Side-chain swaps in a nanobody against a DUF7716 protein

The target was the DUF7716 domain-containing protein from Paracoccus siganidrum.

Target sequence: MMTLRKALDQFEDLTWSDAIFIDRRQPINMDTVCLIHDPDDVEDEKVDLPDVAIELGFDYLMDVQSLQSICLNMREQMPDAKVEDIFRAFLFYLKNDAFIVIQ

Starting nanobody, numbered sequentially rather than by an antibody scheme: QVQLQESGGGLVQAGGSLRLSCTYSGQDISGNPVGWFRQAPGKERETVATILLRYGFPQYADAVKGRFTISRDNAKDTVYLEMNSLKPEDTAVYYCASIRVSPSGRRTYNWGQGTQVTVSS

Folding the sequences together gives this model.
Amino acid sequence: MMTLRKALDQFEDLTWSDAIFIDRRQPINMDTVCLIHDPDDVEDEKVDLPDVAIELGFDYLMDVQSLQSICLNMREQMPDAKVEDIFRAFLFYLKNDAFIVIQ
Amino acid sequence: QVQLQESGGGLVQAGGSLRLSCTYSGQDISGNPVGWFRQAPGKERETVATILLRYGFPQYADAVKGRFTISRDNAKDTVYLEMNSLKPEDTAVYYCASIRVSPSGRRTYNWGQGTQVTVSS
């Protein structure tokens, strides 16, 4: 597990086939704890969650390739983007189901 | 509805090189990942490399890192796999696929027909 800050900062190192799971009962910020795990690692298809996610009380947030796309999209628009800028783009994507546009 | 067609397979000696092509048509998949996969006789299909088409961002299986290169040419609707330093263990049918992710994070694949790569010792 890692923080959302670390996942966004090191997005290129994340395994493409994984997904991100979080505790949806907590506010989402850069200190949010992320479980990064194979979403297809499911014992009971009716639950549709990995056992480790169930044990933590975590729910699916997004796939790694979508996270990587958000980060790459933001750096394409702002080549010197800091992790804080990428987090803003990430929050925008969660709210709008669309990539942020920097003007 | 997307159609993917692999080409470029064949017989090559160990240490040799081969370039595979995957041409896609039928819809715009530029927002989707595309991957190369392979299946040897009696084995499960395994990932070789993936690429985010829009950004050209590649990822590789450990077994092929440093030897294989995935790339794309969006103007030609084509993804390539450049295979160097080939080994007999690389012998397989190679498939390309576009990858879609469901709202629950599950992956589905739209497969091409495959192209045979045989590496002789």
């Amino acid at each position: 597990m890692m923080t959302l800050r670390k996942a966004l900062d090191q997005f290129e190192d994340l395994t493409w086939s994984d997904a991100i799971f979080i505790d949806r009962r907590q506010p989402i910020n850069m200190d949010t704890v992320c479980l990064i795990h194979d979403p297809d690692d499911v014992e009971d298809e009716k639950v549709d969650l990995p056992d480790v996610a169930i044990e933590l009380g975590f729910d699916y947030l997004m796939d790694v390739q979508s996270l990587q796309s958000i980060c790459l999209n933001m750096r394409e628009q702002m080549p010197d983007a800091k992790v804080e800028d990428i987090f803003r783009a990430f929050l925008f994507y969660l709210k709008n189901d669309a990539f942020i546009v920097i003007q | 509805q997307v159609q993917l067609q692999e080409s470029g397979g064949g017989l090559v000696q160990a240490g040799g090189s081969l370039r595979l092509s995957c041409t896609y048509s039928g819809q715009d998949i530029s927002g989707n990942p595309v991957g190369w996969f392979r299946q040897a006789p009696g084995k499960e299909r395994e990932t070789v490399a993936t690429i985010l088409l829009r950004y050209g961002f590649p990822q590789y299986a450990d077994a092929v890192k440093g030897r294989f290169t995935i790339s794309r040419d969006n103007a030609k609707d084509t993804v390539y796999l450049e295979m160097n330093s080939l080994k007999p263990e690389d012998t397989a049918v190679y498939y390309c696929a576009s990858i879609r992710v469901s709202p629950s994070g599950r992956r589905t694949y739209n497969w091409g027909q495959g192209t045979q790569v045989t590496v002789s010792s």

All structures and binding effects described here were computed, not measured.

1. T50K, in the nanobody's CDR2, was predicted to be severely damaging. T50 had rested against target W16, and the variant could not be placed reliably on the target. A long, charged lysine probably fitted poorly beside that aromatic ring. The starting design remained the incumbent.

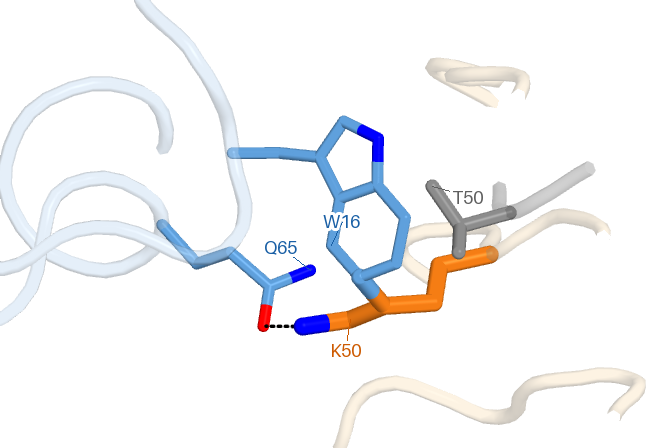
T50K beside target W16 and Q65, with the old side chain gray, the new one orange and target residues blue. These views use one predicted model apiece and draw its polar contacts as dashes; only those that persist from model to model count as bonds in the text.

2. The CDR3 pair I99S/V101P was predicted to be highly damaging. I99 had packed against target W16 and V101 against target D63, whereas their replacements only grazed the surface. Binder R107 also lost its packing on target W16 and its salt bridge to D38, suggesting a disturbance further along the loop.

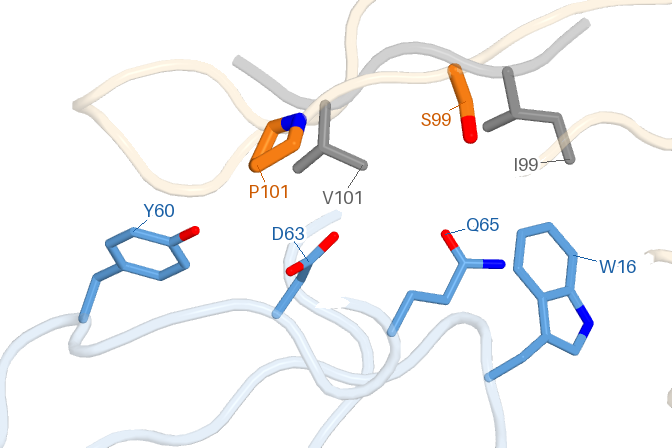
I99S/V101P with target W16, Y60, D63 and Q65.

3. For I99L/R106Y, also in CDR3, the predicted effect was very damaging. No dependable binding pose emerged. Tyrosine could not reproduce R106's salt bridges to target D40 and D48, and leucine changed the branching next to target W16, so either swap could have been responsible.

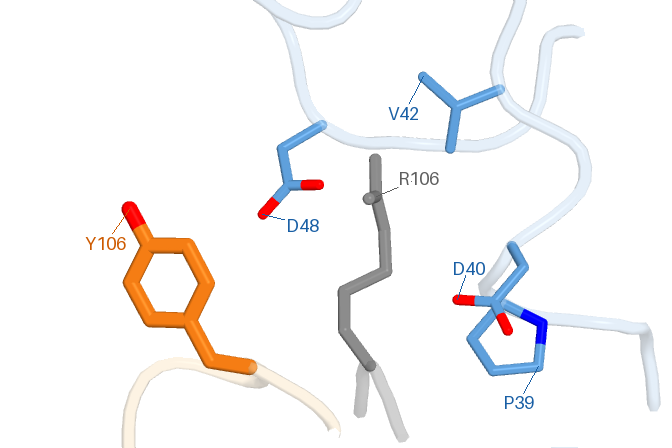
R106Y laid onto the earlier pose, near target P39, D40, V42 and D48.

4. S102A/P103K was predicted to be tolerated, with essentially no change. Both CDR3 positions merely brushed target Y60 before and after, which may explain why such different side chains mattered so little. The swaps were not kept.

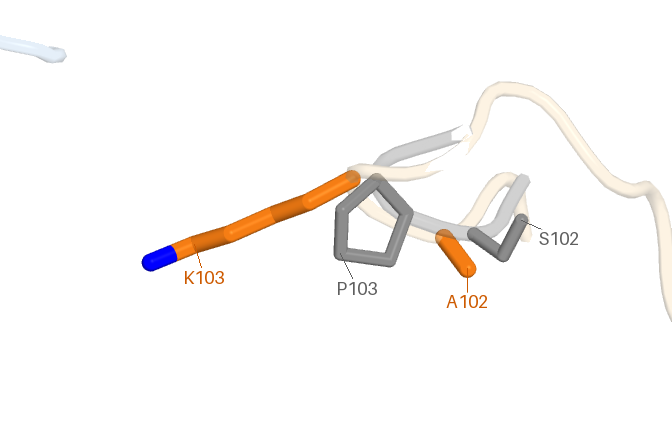
S102A/P103K, with no target residue close enough to draw.

5. P103S/R107K, in CDR3, was predicted to be advantageous and became the incumbent. Lysine preserved arginine's contacts with the target: packing on W16 and S17, a hydrogen bond to the S17 backbone, and salt bridges to D38 and D40. It added packing on D40 and a hydrogen bond to it from its own backbone. S103, like the proline, only skimmed target Y60. The shorter cation may have suited this acidic patch, though removing proline could also have helped.

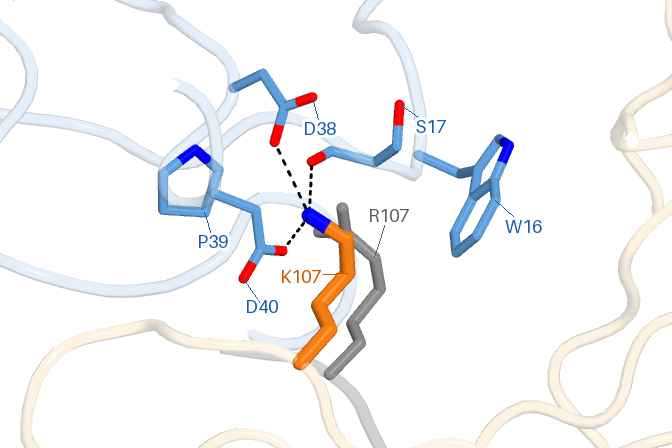
R107K with target W16, S17, D38, P39 and D40.

6. Against the new incumbent, F57M/S104L was predicted to be damaging. In CDR2, methionine retained packing on target E12 and L72 and reached Q68, but binder Q59 lost its hydrogen bond to Q68 and binder L52 its packing on target Q65. In CDR3, leucine still touched target D48 but lacked serine's hydrogen bond, plausibly a poor trade beside a carboxylate.

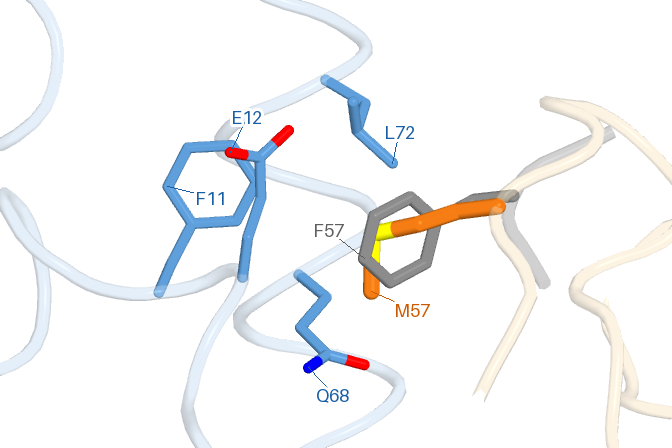
F57M with target F11, E12, Q68 and L72.

7. Two CDR2 swaps, T50I/F57R, were together predicted to be severely damaging. Position 50 still packed on target W16 and position 57 on target E12 and L72, while binder Y55 gained contact with target F99. The contacts did not explain so large a setback.

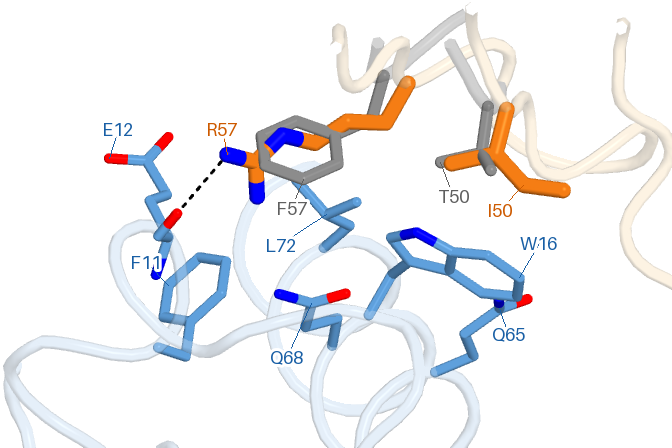
T50I/F57R with target F11, E12, W16, Q65, Q68 and L72.

8. P33E/F57W was predicted to be highly damaging, and its placement on the target was uncertain. P33, in CDR1, had lain against target Q65, and F57 against target E12 and L72. Adding negative charge near an acidic target or enlarging the CDR2 ring might each have spoiled the fit.

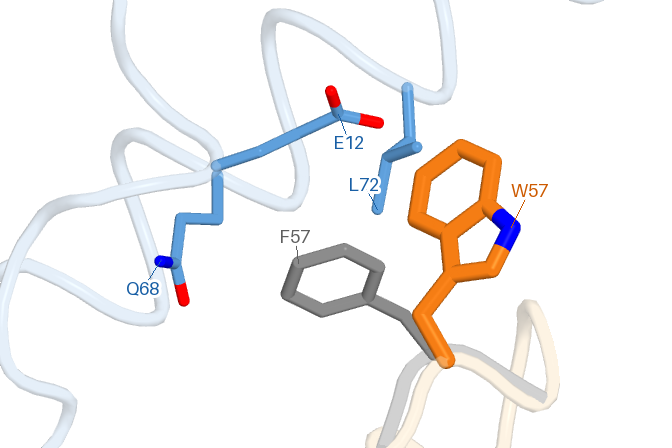
F57W laid onto the earlier pose, near target E12, Q68 and L72.

9. In CDR3, S104R/R106H was predicted to be advantageous and was carried forward. Where serine had hydrogen-bonded to target D48, R104 formed a salt bridge, bonded to that residue's backbone and packed on target Y60. H106 replaced arginine's salt bridges to target D40 and D48 with hydrogen bonds while keeping the packing. Binder R54 gained a salt bridge to target E76 and binder G105 a backbone hydrogen bond to Y60, although binder K107 stopped packing on D40. Relocating the positive charge may have served this acidic patch better, but neither swap was tried alone.

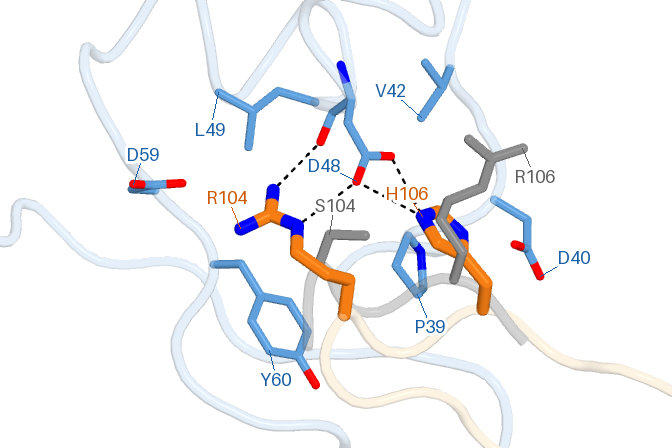
S104R/R106H with target residues including D40, D48, D59 and Y60.

10. The prediction for P33R/K107R was strongly damaging. R33 gained hydrogen bonds to target S69 and the Q65 backbone, but the pose shifted. Binder positions 50 and 107 both came off target W16, and the salt bridges to target D38 and E76 disappeared. The new bonds apparently could not compensate.

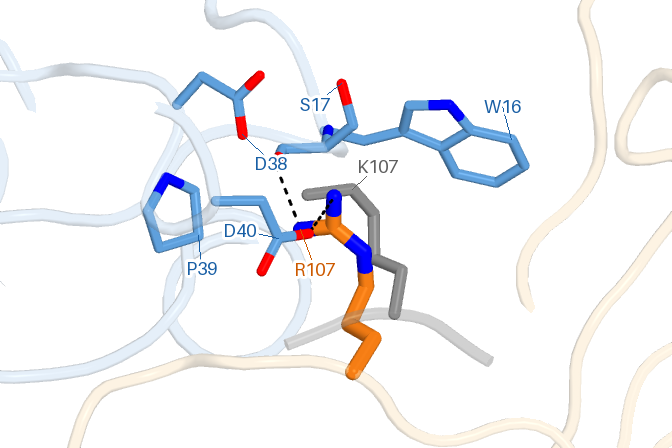
K107R with target W16, S17, D38, P39 and D40.

11. On its own, I99S was predicted to be damaging. Isoleucine's packing on target W16 dwindled to a glancing touch, and binder R104 lost its packing on target Y60. This single swap suggested that position 99 needed nonpolar bulk to meet the tryptophan ring.

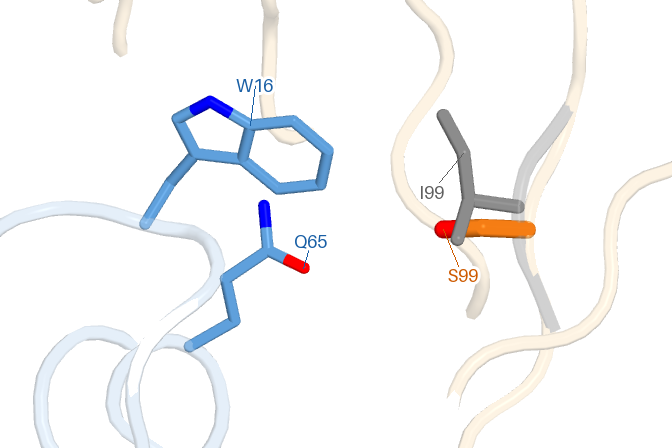
I99S with target W16 and Q65.

12. Y55K/G105F was predicted to be severely damaging, and it yielded no trustworthy pose. In CDR2, Y55 had covered the target's helical residues S69, L72, N73 and E76, while the backbone of G105 in CDR3 had bonded to target Y60. Losing the flat ring and crowding the glycine site were both plausible causes.

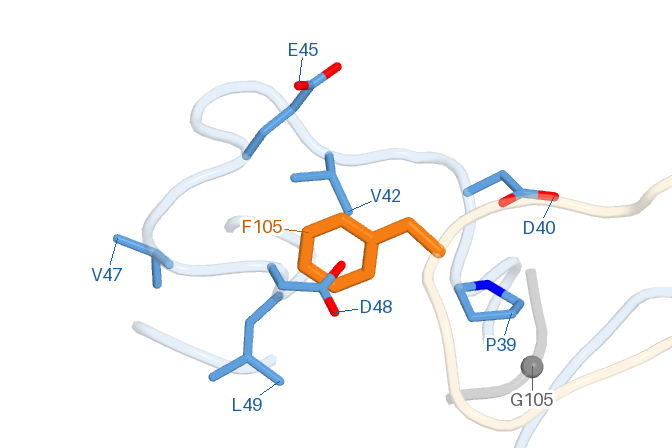
G105F laid onto the earlier pose, near target residues including P39, D40, V42 and D48.

13. The single CDR2 swap P58A was predicted to be advantageous, giving a new incumbent. Neither residue touched the target consistently, and binder R104 lost its packing on target Y60, so the contacts offered no explanation. Releasing proline's backbone constraint may have helped its neighbors settle.

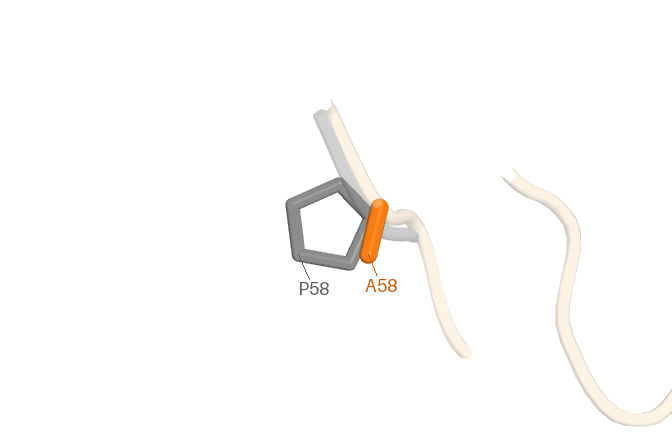
P58A, with no target residue close enough to draw.

14. Y55R/S103G was predicted to be very damaging. R55 made a salt bridge to target E76, but its packing narrowed to target L72 and N73, and G103 lost serine's light touch on target Y60. Framework T47 came off target W16, and binder Q59 exchanged its bond to target Q68 for bonds to the target backbone. A charge pair may have been a poor substitute for tyrosine's broad face, though glycine could also have loosened CDR3.

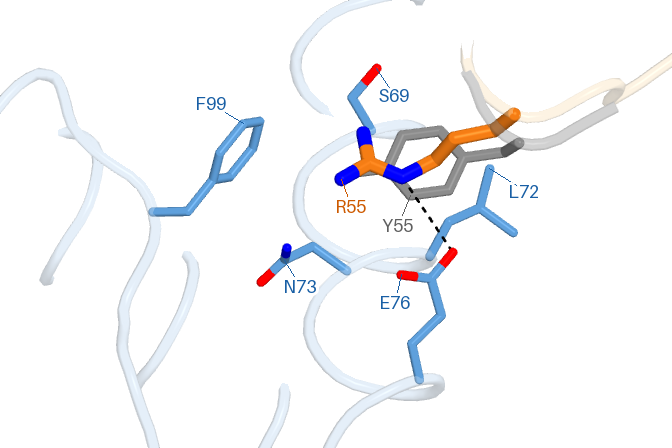
Y55R with target S69, L72, N73, E76 and F99.

15. A damaging effect was predicted for T50P/I99M. Both positions still packed on target W16, but binder Q59 left target Q68 for the backbones of target E12 and L14. Merely touching W16 seemed insufficient, and proline may have distorted the start of CDR2.

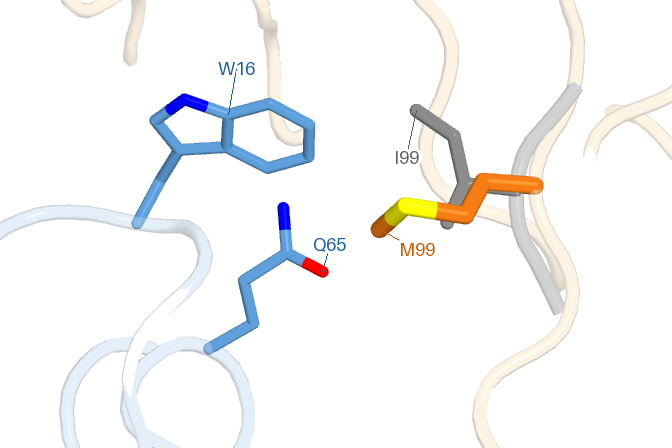
I99M with target W16 and Q65.

16. Y55N/H106N was predicted to be highly damaging. N55 hardly reached the target helix that tyrosine had covered. N106 kept hydrogen bonds to target D40 and the P39 backbone, but lost the one to D48 and the packing on both aspartates. Binder Y109 also came off target W16, and binder Q59 lost its bond to target Q68. Asparagine was probably too small at one or both sites.

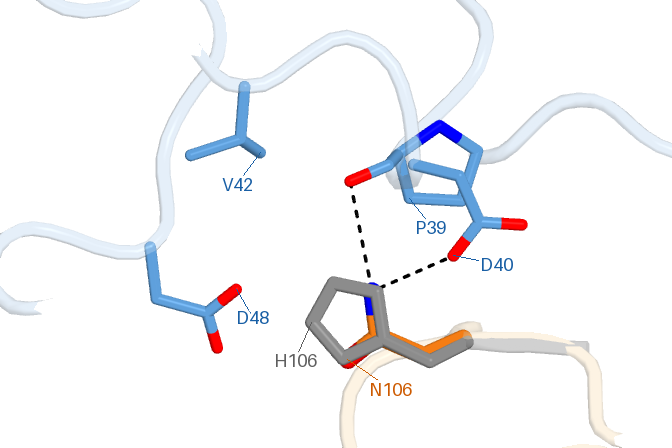
H106N with target P39, D40, V42 and D48.

17. Together, L52A/Y109F were predicted to be damaging. In CDR3, phenylalanine maintained tyrosine's packing on target W16. In CDR2, alanine gave up leucine's light contacts with target Q65, Q68, S69 and L72, and binder Q59 lost both its W16 packing and its Q68 bond. L52 may have braced its neighbors, although the missing hydroxyl could also have mattered.

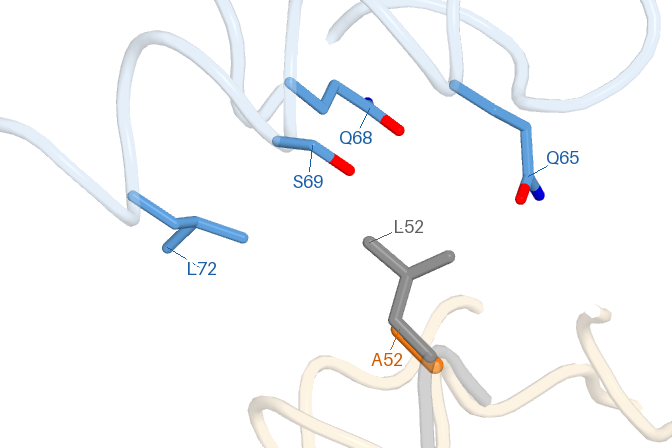
L52A with target Q65, Q68, S69 and L72.

The best design was variant 13, carrying P58A/P103S/S104R/R106H/R107K. It was predicted to be far better than the start, with a confidently modelled interface.

Final sequence: QVQLQESGGGLVQAGGSLRLSCTYSGQDISGNPVGWFRQAPGKERETVATILLRYGFAQYADAVKGRFTISRDNAKDTVYLEMNSLKPEDTAVYYCASIRVSSRGHKTYNWGQGTQVTVSS

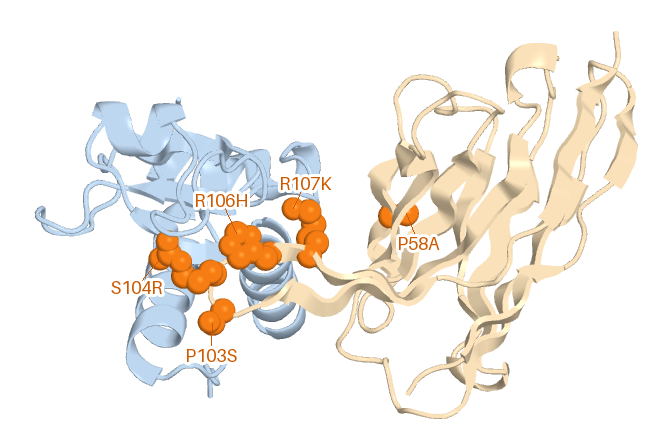
The final complex, with the target pale blue, the binder pale orange and side chains that differ from the start as orange spheres.

The predictions favored a binder that surrounded target W16, using F37, T47, T50, Q59, I99, K107 and Y109. Nonpolar bulk at position 99 had the most direct support, and no variant replacing the compact T50 helped. Against the target helix around L72, they favored aromatic Y55 and F57, with P33 beside target Q65 and Q59 bonded to target Q68. Against the target's acidic D38, D40, D48 and D59, they favored cations at binder positions 104 and 107 and a hydrogen-bonding histidine at 106, with G105 retained. Binder positions 58, 102 and 103 had room for change.

Swaps to avoid, by these predictions, were lysine at 50 and serine at 99. Charged residues at 33, loss of the ring at 55 or 57, and trimming L52 also looked unfavorable, though each was tried only alongside another swap.